Target, a bacterial ABC transporter domain-containing protein: MPPLLRVEKVTKSFDGFVAVKDFDITVEPGQMACIIGPNGAGKSTTFNLITGHLKPTSGRVFFHDREITGMAPHDVCQMGMGRSFQRTNIFPRLTVFENVQVAVLSHAKQTLNFFTPAKRLLQEETYSLLEDVGLADEAQSVSGTLSYGFQKQLELGIALASDPELLLLDEPTAGMSPQETTNAIDLIGQIARDRGLTLLFTEHDMDVVFSIAEKITVLHQGQVLAVGLPDEVRRNPEVQRVYLGETE

Starting design, a 65-residue minibinder: MFEIFEDIHELYEIFMTNGDKKEQIELLRKIIKRLEEIKKSGKFTEDHKFFLKILKKLLDDLENR

Predicted complex (target, then binder):
């Protein structure tokens, strides 16, 4: 079968500055793939190029073996590619349930049918999402009062509201303690397995993703430095050098 | 009904990208006005009532930020 996502030699230049150069990645259906690299390596730029939030200077992007290069983000989302941004905006005065419900409502055209009342479908889908992300008991809590960990779970629920086949997560553990990071990665992995979801996520460090990633692409200065299994990437001398240089 | 969904989707996209607050409020008020007009016409369904309730809560949240 062809890869679910295929990115071919994508380059993005900003007034002579090359932010991403000859970027290649493939993601197989059901795969948990990760892009790692230091800050400024181009991770978020690659996500913007894939989702259509930035147009590539050159190269091609394919989803479901269909070229999506330059397609509007709304249309890409409707094809089944969802995205969580590094910082997800929420309605802090609304409940957890209401926040997820708004997200579900915003994608309702994709889920409505003429034989079932929209209210029932939207409420059922909202509750199902809250169960999936472990927030069912917090459904009536005011979102602005959530702990940081619960807020990240809410953001994940919002990202799932489009019912994606491929979910892009932009540094989902940013700002978390080591224990919170472990818990978040375990939850993301569980949701992906339970829903048959394909994942592509970015993180800074290998250790964050070691337990969940099936393939790792290392990005450095806008270019792919290494691709492989977690153990192969961890042992790669060039990868090690990049992270040693970051501390210098 | 589908026109309302397109406007709600547009609103949410602007919100998610931290777009202009005035634009968000304006679009939300447009949607609410359309639902209120449907209410006056006598074609107001339980689904319309449900959407109006949600959208009014969104407007309150946006205006009190």
């Amino acid at each position: 079968m062809p890869p679910l996502l295929r990115v071919e030699k994508v380059t993005k230049s900003f007034d002579g500055f090359v932010a991403v150069k000859d970027f290649d990645i493939t993601v197989e259906p059901g795969q948990m793939a990760c892009i790692i690299g230091p800050n400024g390596a181009g991770k978020s730029t690659t996500f913007n190029l894939i989702t259509g939030h930035l147009k590539p200077t050159s190269g091609r992007v394919f989803f479901h073996d269909r070229e999506i290069t330059g397609m509007a983000p709304h249309d890409v989302c409707q094809m089944g590619m969802g995205r969580s941004f590094q910082r997800t905006n929420i309605f802090p005065r609304l409940t957890v349930f209401e926040n997820v419900q708004v997200a579900v409502l915003s994608h309702a055209k994709q889920t409505l049918n003429f034989f079932t009342p929209a209210k029932r479908l939207l409420q059922e889908e909202t509750y199902s999402l809250l169960e999936d992300v472990g927030l069912a008991d917090e459904a009536q809590s005011v979102s602005g009062t959530l702990s940081y960990g619960f807020q990240k779970q809410l953001e994940l629920g919002i990202a799932l509201a489009s019912d994606p086949e491929l979910l892009l997560l932009d540094e989902p553990t940013a700002g978390m303690s080591p224990q919170e990071t472990t818990n978040a990665i375990d939850l993301i992995g569980q949701i992906a397995r339970d829903r048959g979801l394909t994942l592509l996520f970015t993180e800074h460090d290998m250790d964050v993703v070691f337990s969940i990633a099936e393939k790792i692409t290392v990005l450095h200065q806008g270019q792919v430095l290494a691709v492989g299994l977690p153990d192969e990437v961890r042992r790669n001398p060039e990868v090690q050098r990049v992270y040693l240089g970051e501390t210098e | 009904m589908f026109e309302i969904f397109e406007d709600i989707h547009e609103l949410y996209e602007i919100f998610m990208t931290n777009g202009d607050k005035k634009e968000q409020i304006e679009l939300l008020r447009k949607i609410i006005k359309r639902l209120e007009e449907i209410k006056k016409s006598g074609k107001f369904t339980e689904d319309h009532k449900f959407f109006l309730k949600i959208l009014k809560k969104l407007l309150d949240d946006l205006e009190n930020r």

The site centered on a largely hydrophobic target surface formed by F91, V102, A103 and L105, bordered by polar residues including H74, N89, R93, E98 and K109. The binder lay against it with helices 1 and 3. All structures and binding changes here were computed by structure prediction, and none was measured experimentally. Each step mutated the incumbent, the best design up to that point.

## Step 1: L58F

L58F was predicted to be damaging, so the starting design remained the incumbent. Leucine and phenylalanine at this helix 3 position both rested against target F91 and V102. The contacts did not explain the loss, though the ring may have been too bulky.

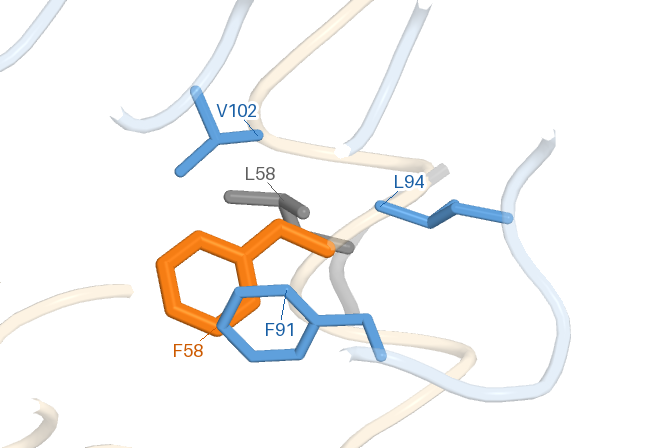
L58F near target F91, L94 and V102, with the old side chain gray, the new one orange and target residues blue. In every panel, a dashed line is a polar contact in that particular model; the discussion ignores those that don't recur across predictions.

## Step 2: Y12H, F15L, K57L

With Y12H, F15L and K57L, the design ranked lower. H12 kept the tyrosine's neighbors and added a hydrogen bond to target S106. L15, however, retained only target F91, losing N89 and I90. L57 gave up the salt bridge to target E98, although binder K53 formed one instead.

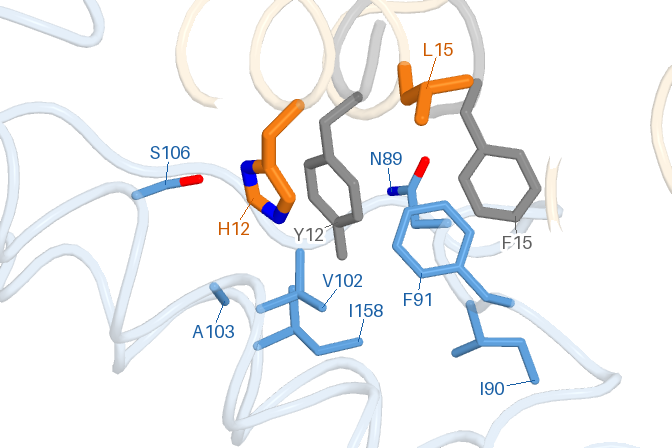
Y12H and F15L near target N89, F91, V102 and S106.

## Step 3: E6L, L58R, D61P

E6L, L58R and D61P gave a far poorer predicted binder that could not be placed reliably on the target. Binder E6 had paired with target K109, L58 had sat in the hydrophobic patch, and D61 had hydrogen-bonded to the target R93 backbone. A buried charge at 58 or a proline in helix 3 could each have been disruptive.

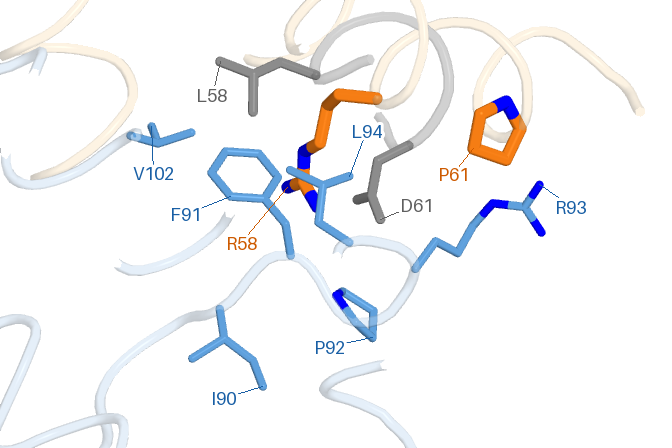
D61P and L58R, overlaid on the earlier design's pose, near target F91, R93 and V102.

## Step 4: E13F, T17Q, L58V

The combination E13F, T17Q and L58V was predicted to be advantageous and became the incumbent. The binder repositioned, and Q17 on helix 1 hydrogen-bonded to target R87 and touched N89, where the shorter threonine had made no lasting contact. V58 kept target F91 but left V102, while position 13 stayed unengaged. No single mutation could be credited.

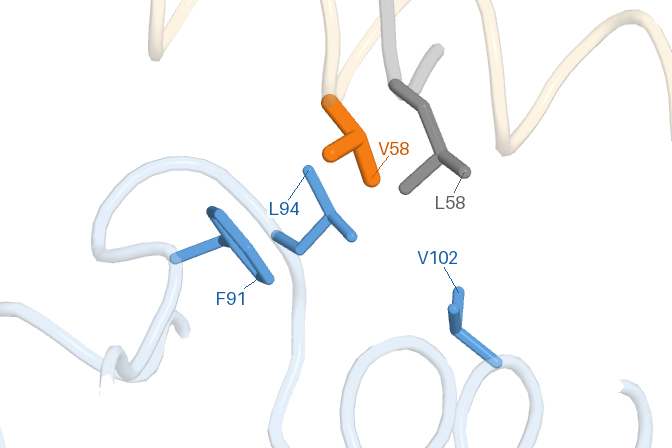
L58V beside target F91, L94 and V102.

## Step 5: E6D, Y12H, I54T

Predicted affinity was lower with E6D, Y12H and I54T. H12 kept target H107 but lost the tyrosine's contact with F85 and its hydrogen bond to the R83 backbone. Binder I54 had covered target E98, Q101 and V102, whereas the smaller, polar threonine only grazed V102. Position 6 was idle before and after, suggesting that the cost arose at 12 or 54.

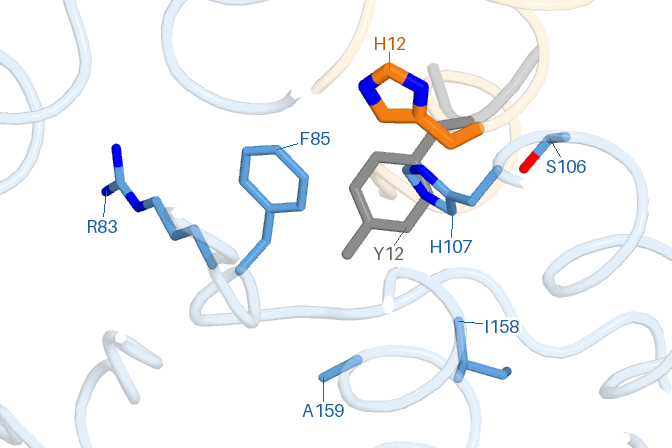
Y12H near target R83, F85 and H107.

## Step 6: H9Q, I14V, D61M

H9Q, I14V and D61M were predicted to diminish binding sharply, leaving no dependable bound model. In the incumbent, binder H9 had leaned on target H74, and I14 and D61 had both touched target F91. Which replacement mattered was unclear.

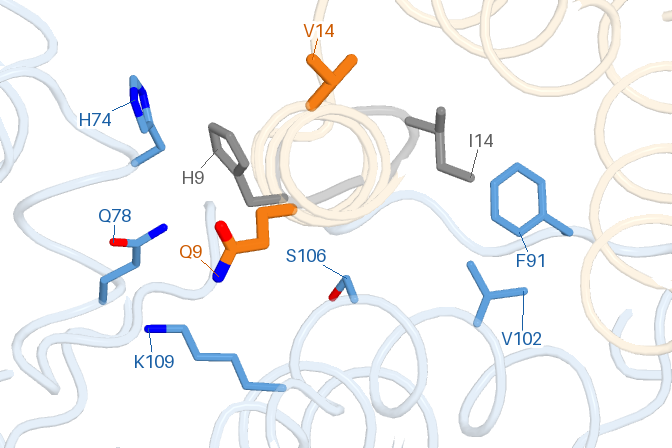
H9Q and I14V near target H74, F91 and S106.

## Step 7: F2W, Y12E, R65Y

The variant with F2W, Y12E and R65Y ranked lower. In an altered pose, W2 merely brushed target K109, and E12 hydrogen-bonded to target H107 but lost R83 and F85. Y65 lay against target P92 and R93, giving up the arginine's hydrogen bonds to N89 and the I90 backbone. The new contacts apparently did not compensate.

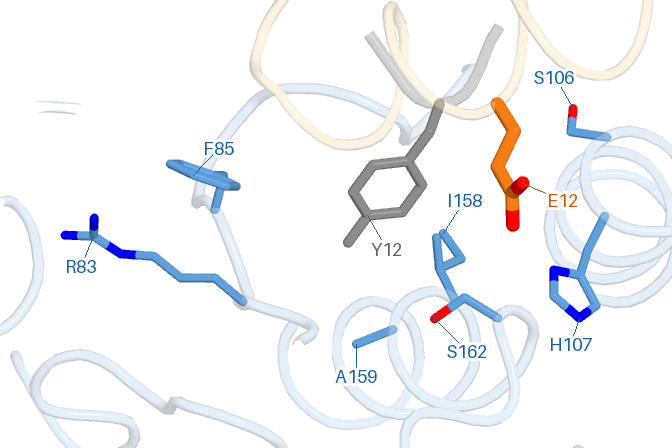
Y12E near target F85, S106 and H107.

## Step 8: F2D, I14E, F50L

F2D, I14E and F50L made a poorer predicted binder. Position 2 stayed off the target, and L50 exchanged target K119 for L105 while keeping Q101. As the binder moved, E14 lost the isoleucine's contacts with target N89 and F91, possibly because a carboxylate was a poor partner for the F91 ring.

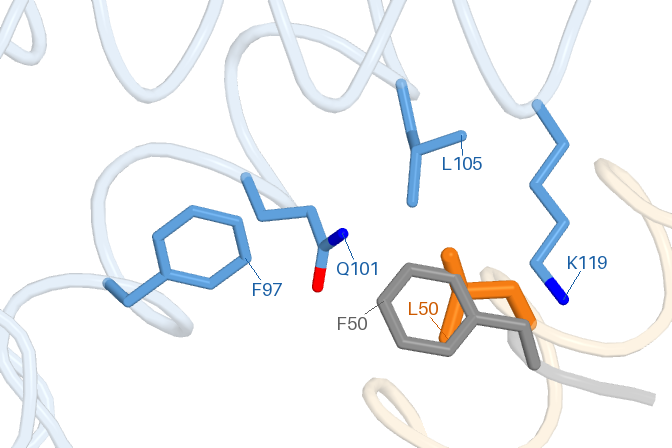
F50L near target Q101, L105 and K119.

## Step 9: H9E, D61Y, R65K

Predicted affinity was much lower after H9E, D61Y and R65K. The binder settled differently, with E9 leaving target H74 for a salt bridge with K109, and Y61 leaving target F91 for P92 and R93. K65 made none of the arginine's hydrogen bonds. An added salt bridge thus did not guarantee a better design.

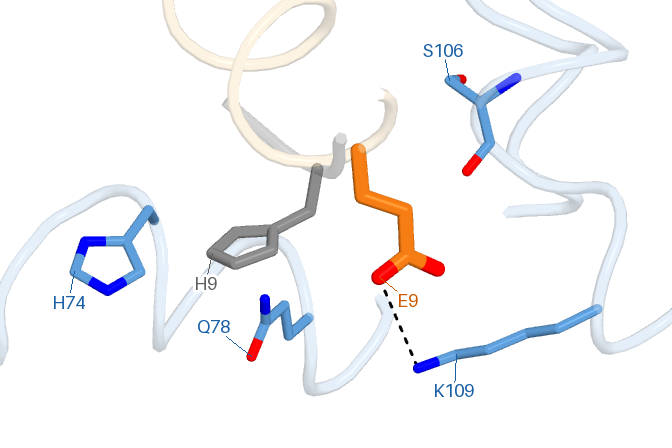
H9E near target H74, S106 and K109.

## Step 10: F15L, Q17K, D60E

Together, F15L, Q17K and D60E were predicted to be damaging. In a displaced pose, L15 kept target N89 and F91 but lacked the ring's reach to V102, A103 and I158. K17 lost the hydrogen bonds to target R87, perhaps through charge repulsion. E60, though still acidic, no longer paired with target R93.

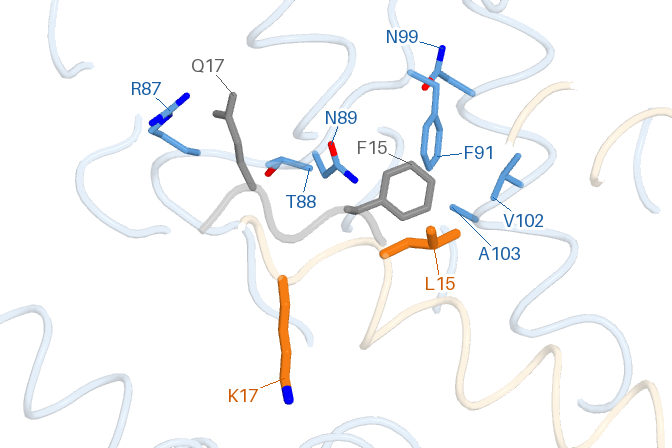
F15L and Q17K near target R87, N89, F91 and V102.

## Step 11: K57L

K57L alone ranked lower. The lysine had rested against target L94 and formed a salt bridge with E98; leucine hardly reached L94, could not pair with E98, and the binder moved. Consistent with step 2, this helix 3 position appeared to suit a long, positive side chain.

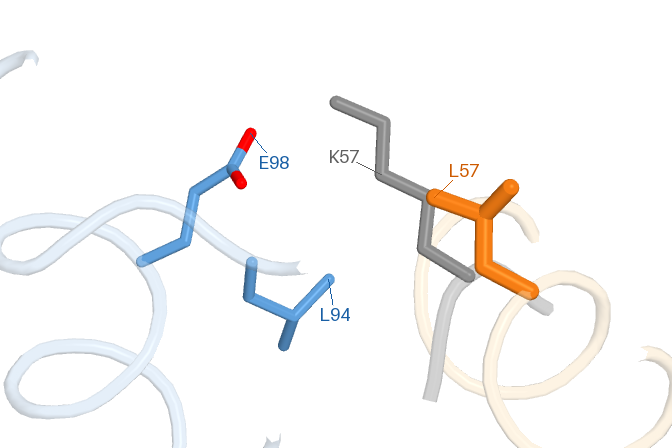
K57L beside target L94 and E98.

## Step 12: F15R, M16L, D47R

F15R, M16L and D47R were predicted to diminish binding. In a rearranged complex, R15 lost all of the phenylalanine's contacts, as might be expected of a charge facing a hydrophobic patch. L16 swapped target F85 for a backbone hydrogen bond to N89. R47 touched target K109, abandoning the aspartate's hydrogen bonds to the A118 and K119 backbone.

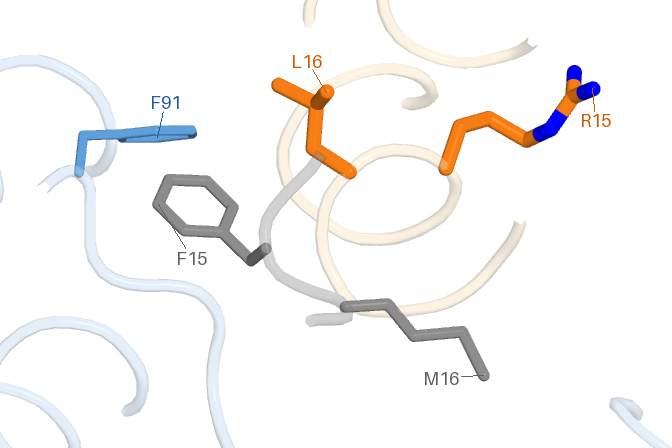
F15R and M16L near target F91, with the old binder overlaid on the new pose.

## Step 13: F5L, H9Y, D47N

F5L, H9Y and D47N produced a better predicted binder, and all were carried forward. Histidine 9 had touched only target H74; tyrosine hydrogen-bonded to that residue's backbone and also reached Q78, S106 and H107. L5 met target K109 where phenylalanine had been idle, and N47 kept the hydrogen bond to target A118. The binder also moved, restoring its E6 salt bridge to target K109. Y9 was a plausible contributor but was not tested alone.

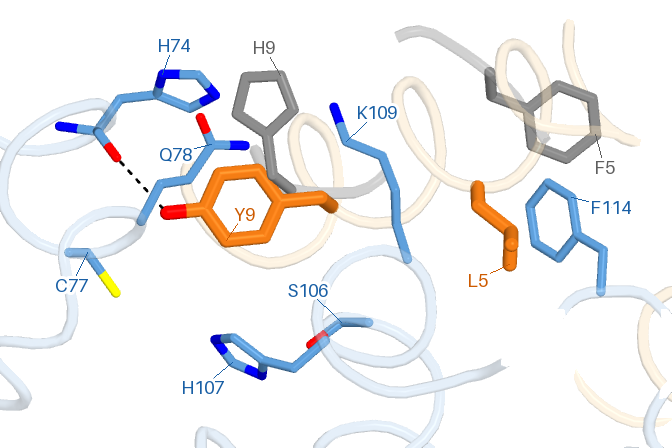
H9Y and F5L near target H74, Q78, H107 and K109.

## Step 14: F51I

F51I was predicted to boost binding, giving a new incumbent. Isoleucine on helix 3 kept target L105 and released A118, while binder L5 gained target L112. Other contacts were lost, so the gain was not readily explained; the smaller side chain may have fitted better against L105.

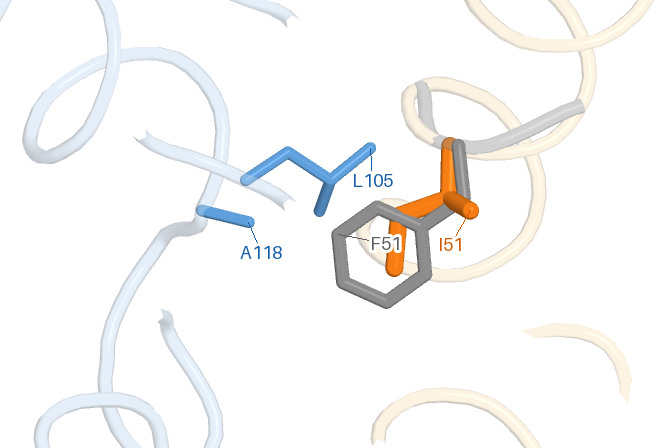
F51I beside target L105 and A118.

## Step 15: F15L, N18S, G19D

The design carrying F15L, N18S and G19D ranked far lower. L15 held only target F91, losing I90 and the hydrogen bond to N89. The shorter S18 also lost its hydrogen bond to target N89, and position 19 touched nothing before or after. Weakening the hold on this target loop probably accounted for much of the drop.

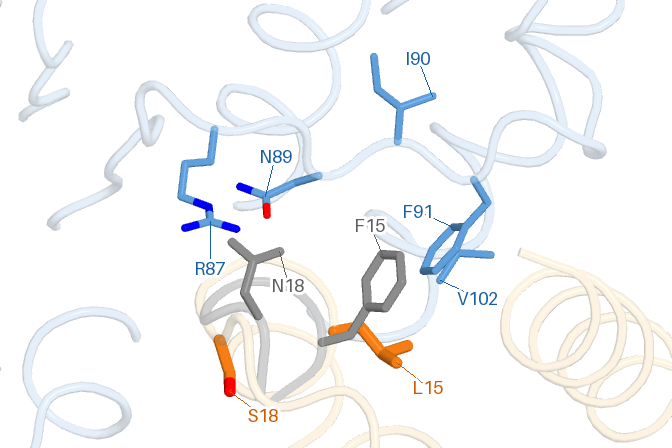
F15L and N18S near target N89, I90 and F91.

## Step 16: L5Q, L55M, R65M

With L5Q, L55M and R65M, predicted affinity was lower. Q5 gained hydrogen bonds to the target backbone at L105, S106 and A108 but left K109, and binder E6 lost its salt bridge there. M55, like leucine, only skimmed target L105. M65 traded the hydrogen bond to target I90 for contact with P92.

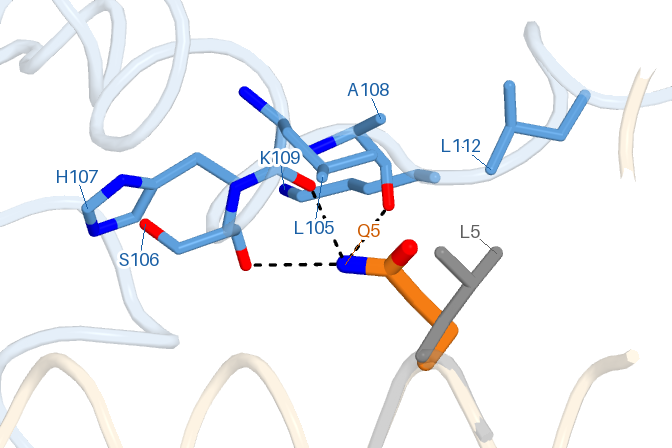
L5Q near target L105, S106, A108 and K109.

## The final design

The best design came from step 14 and carried F5L, H9Y, E13F, T17Q, D47N, F51I and L58V. It was a far better predicted binder than the start, with a confidently modelled interface.

Final sequence: MFEILEDIYELYFIFMQNGDKKEQIELLRKIIKRLEEIKKSGKFTENHKFILKILKKVLDDLENR

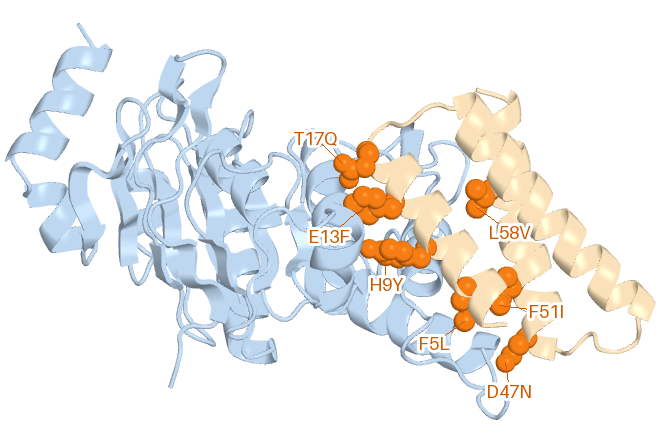
The final complex, with the target pale blue, the binder pale orange and side chains that differ from the start as orange spheres.

## What the predictions favored

On helix 1, the predictions favored aromatics: Y9 against target H74 and H107, Y12 over target V102 and A103, and F15 against target N89 to F91. Helix 3 appeared to suit modest aliphatic side chains, with I51 and I54 on target L105 and V58 on target F91 and V102. Polar groups lined the edges: binder E6 and K57 paired with target K109 and E98, N18 hydrogen-bonded to target N89, and N47, D61 and R65 bonded to the target backbone.

Single mutations argued against phenylalanine at binder position 58 and leucine at 57, and for isoleucine over phenylalanine at 51. The remaining evidence came from combinations and was less certain. Every variant that replaced binder Y12, F15, D61 or R65 ranked lower, those at D61 by a wide margin. The predictions also disfavored charges facing the hydrophobic patch and proline within helix 3.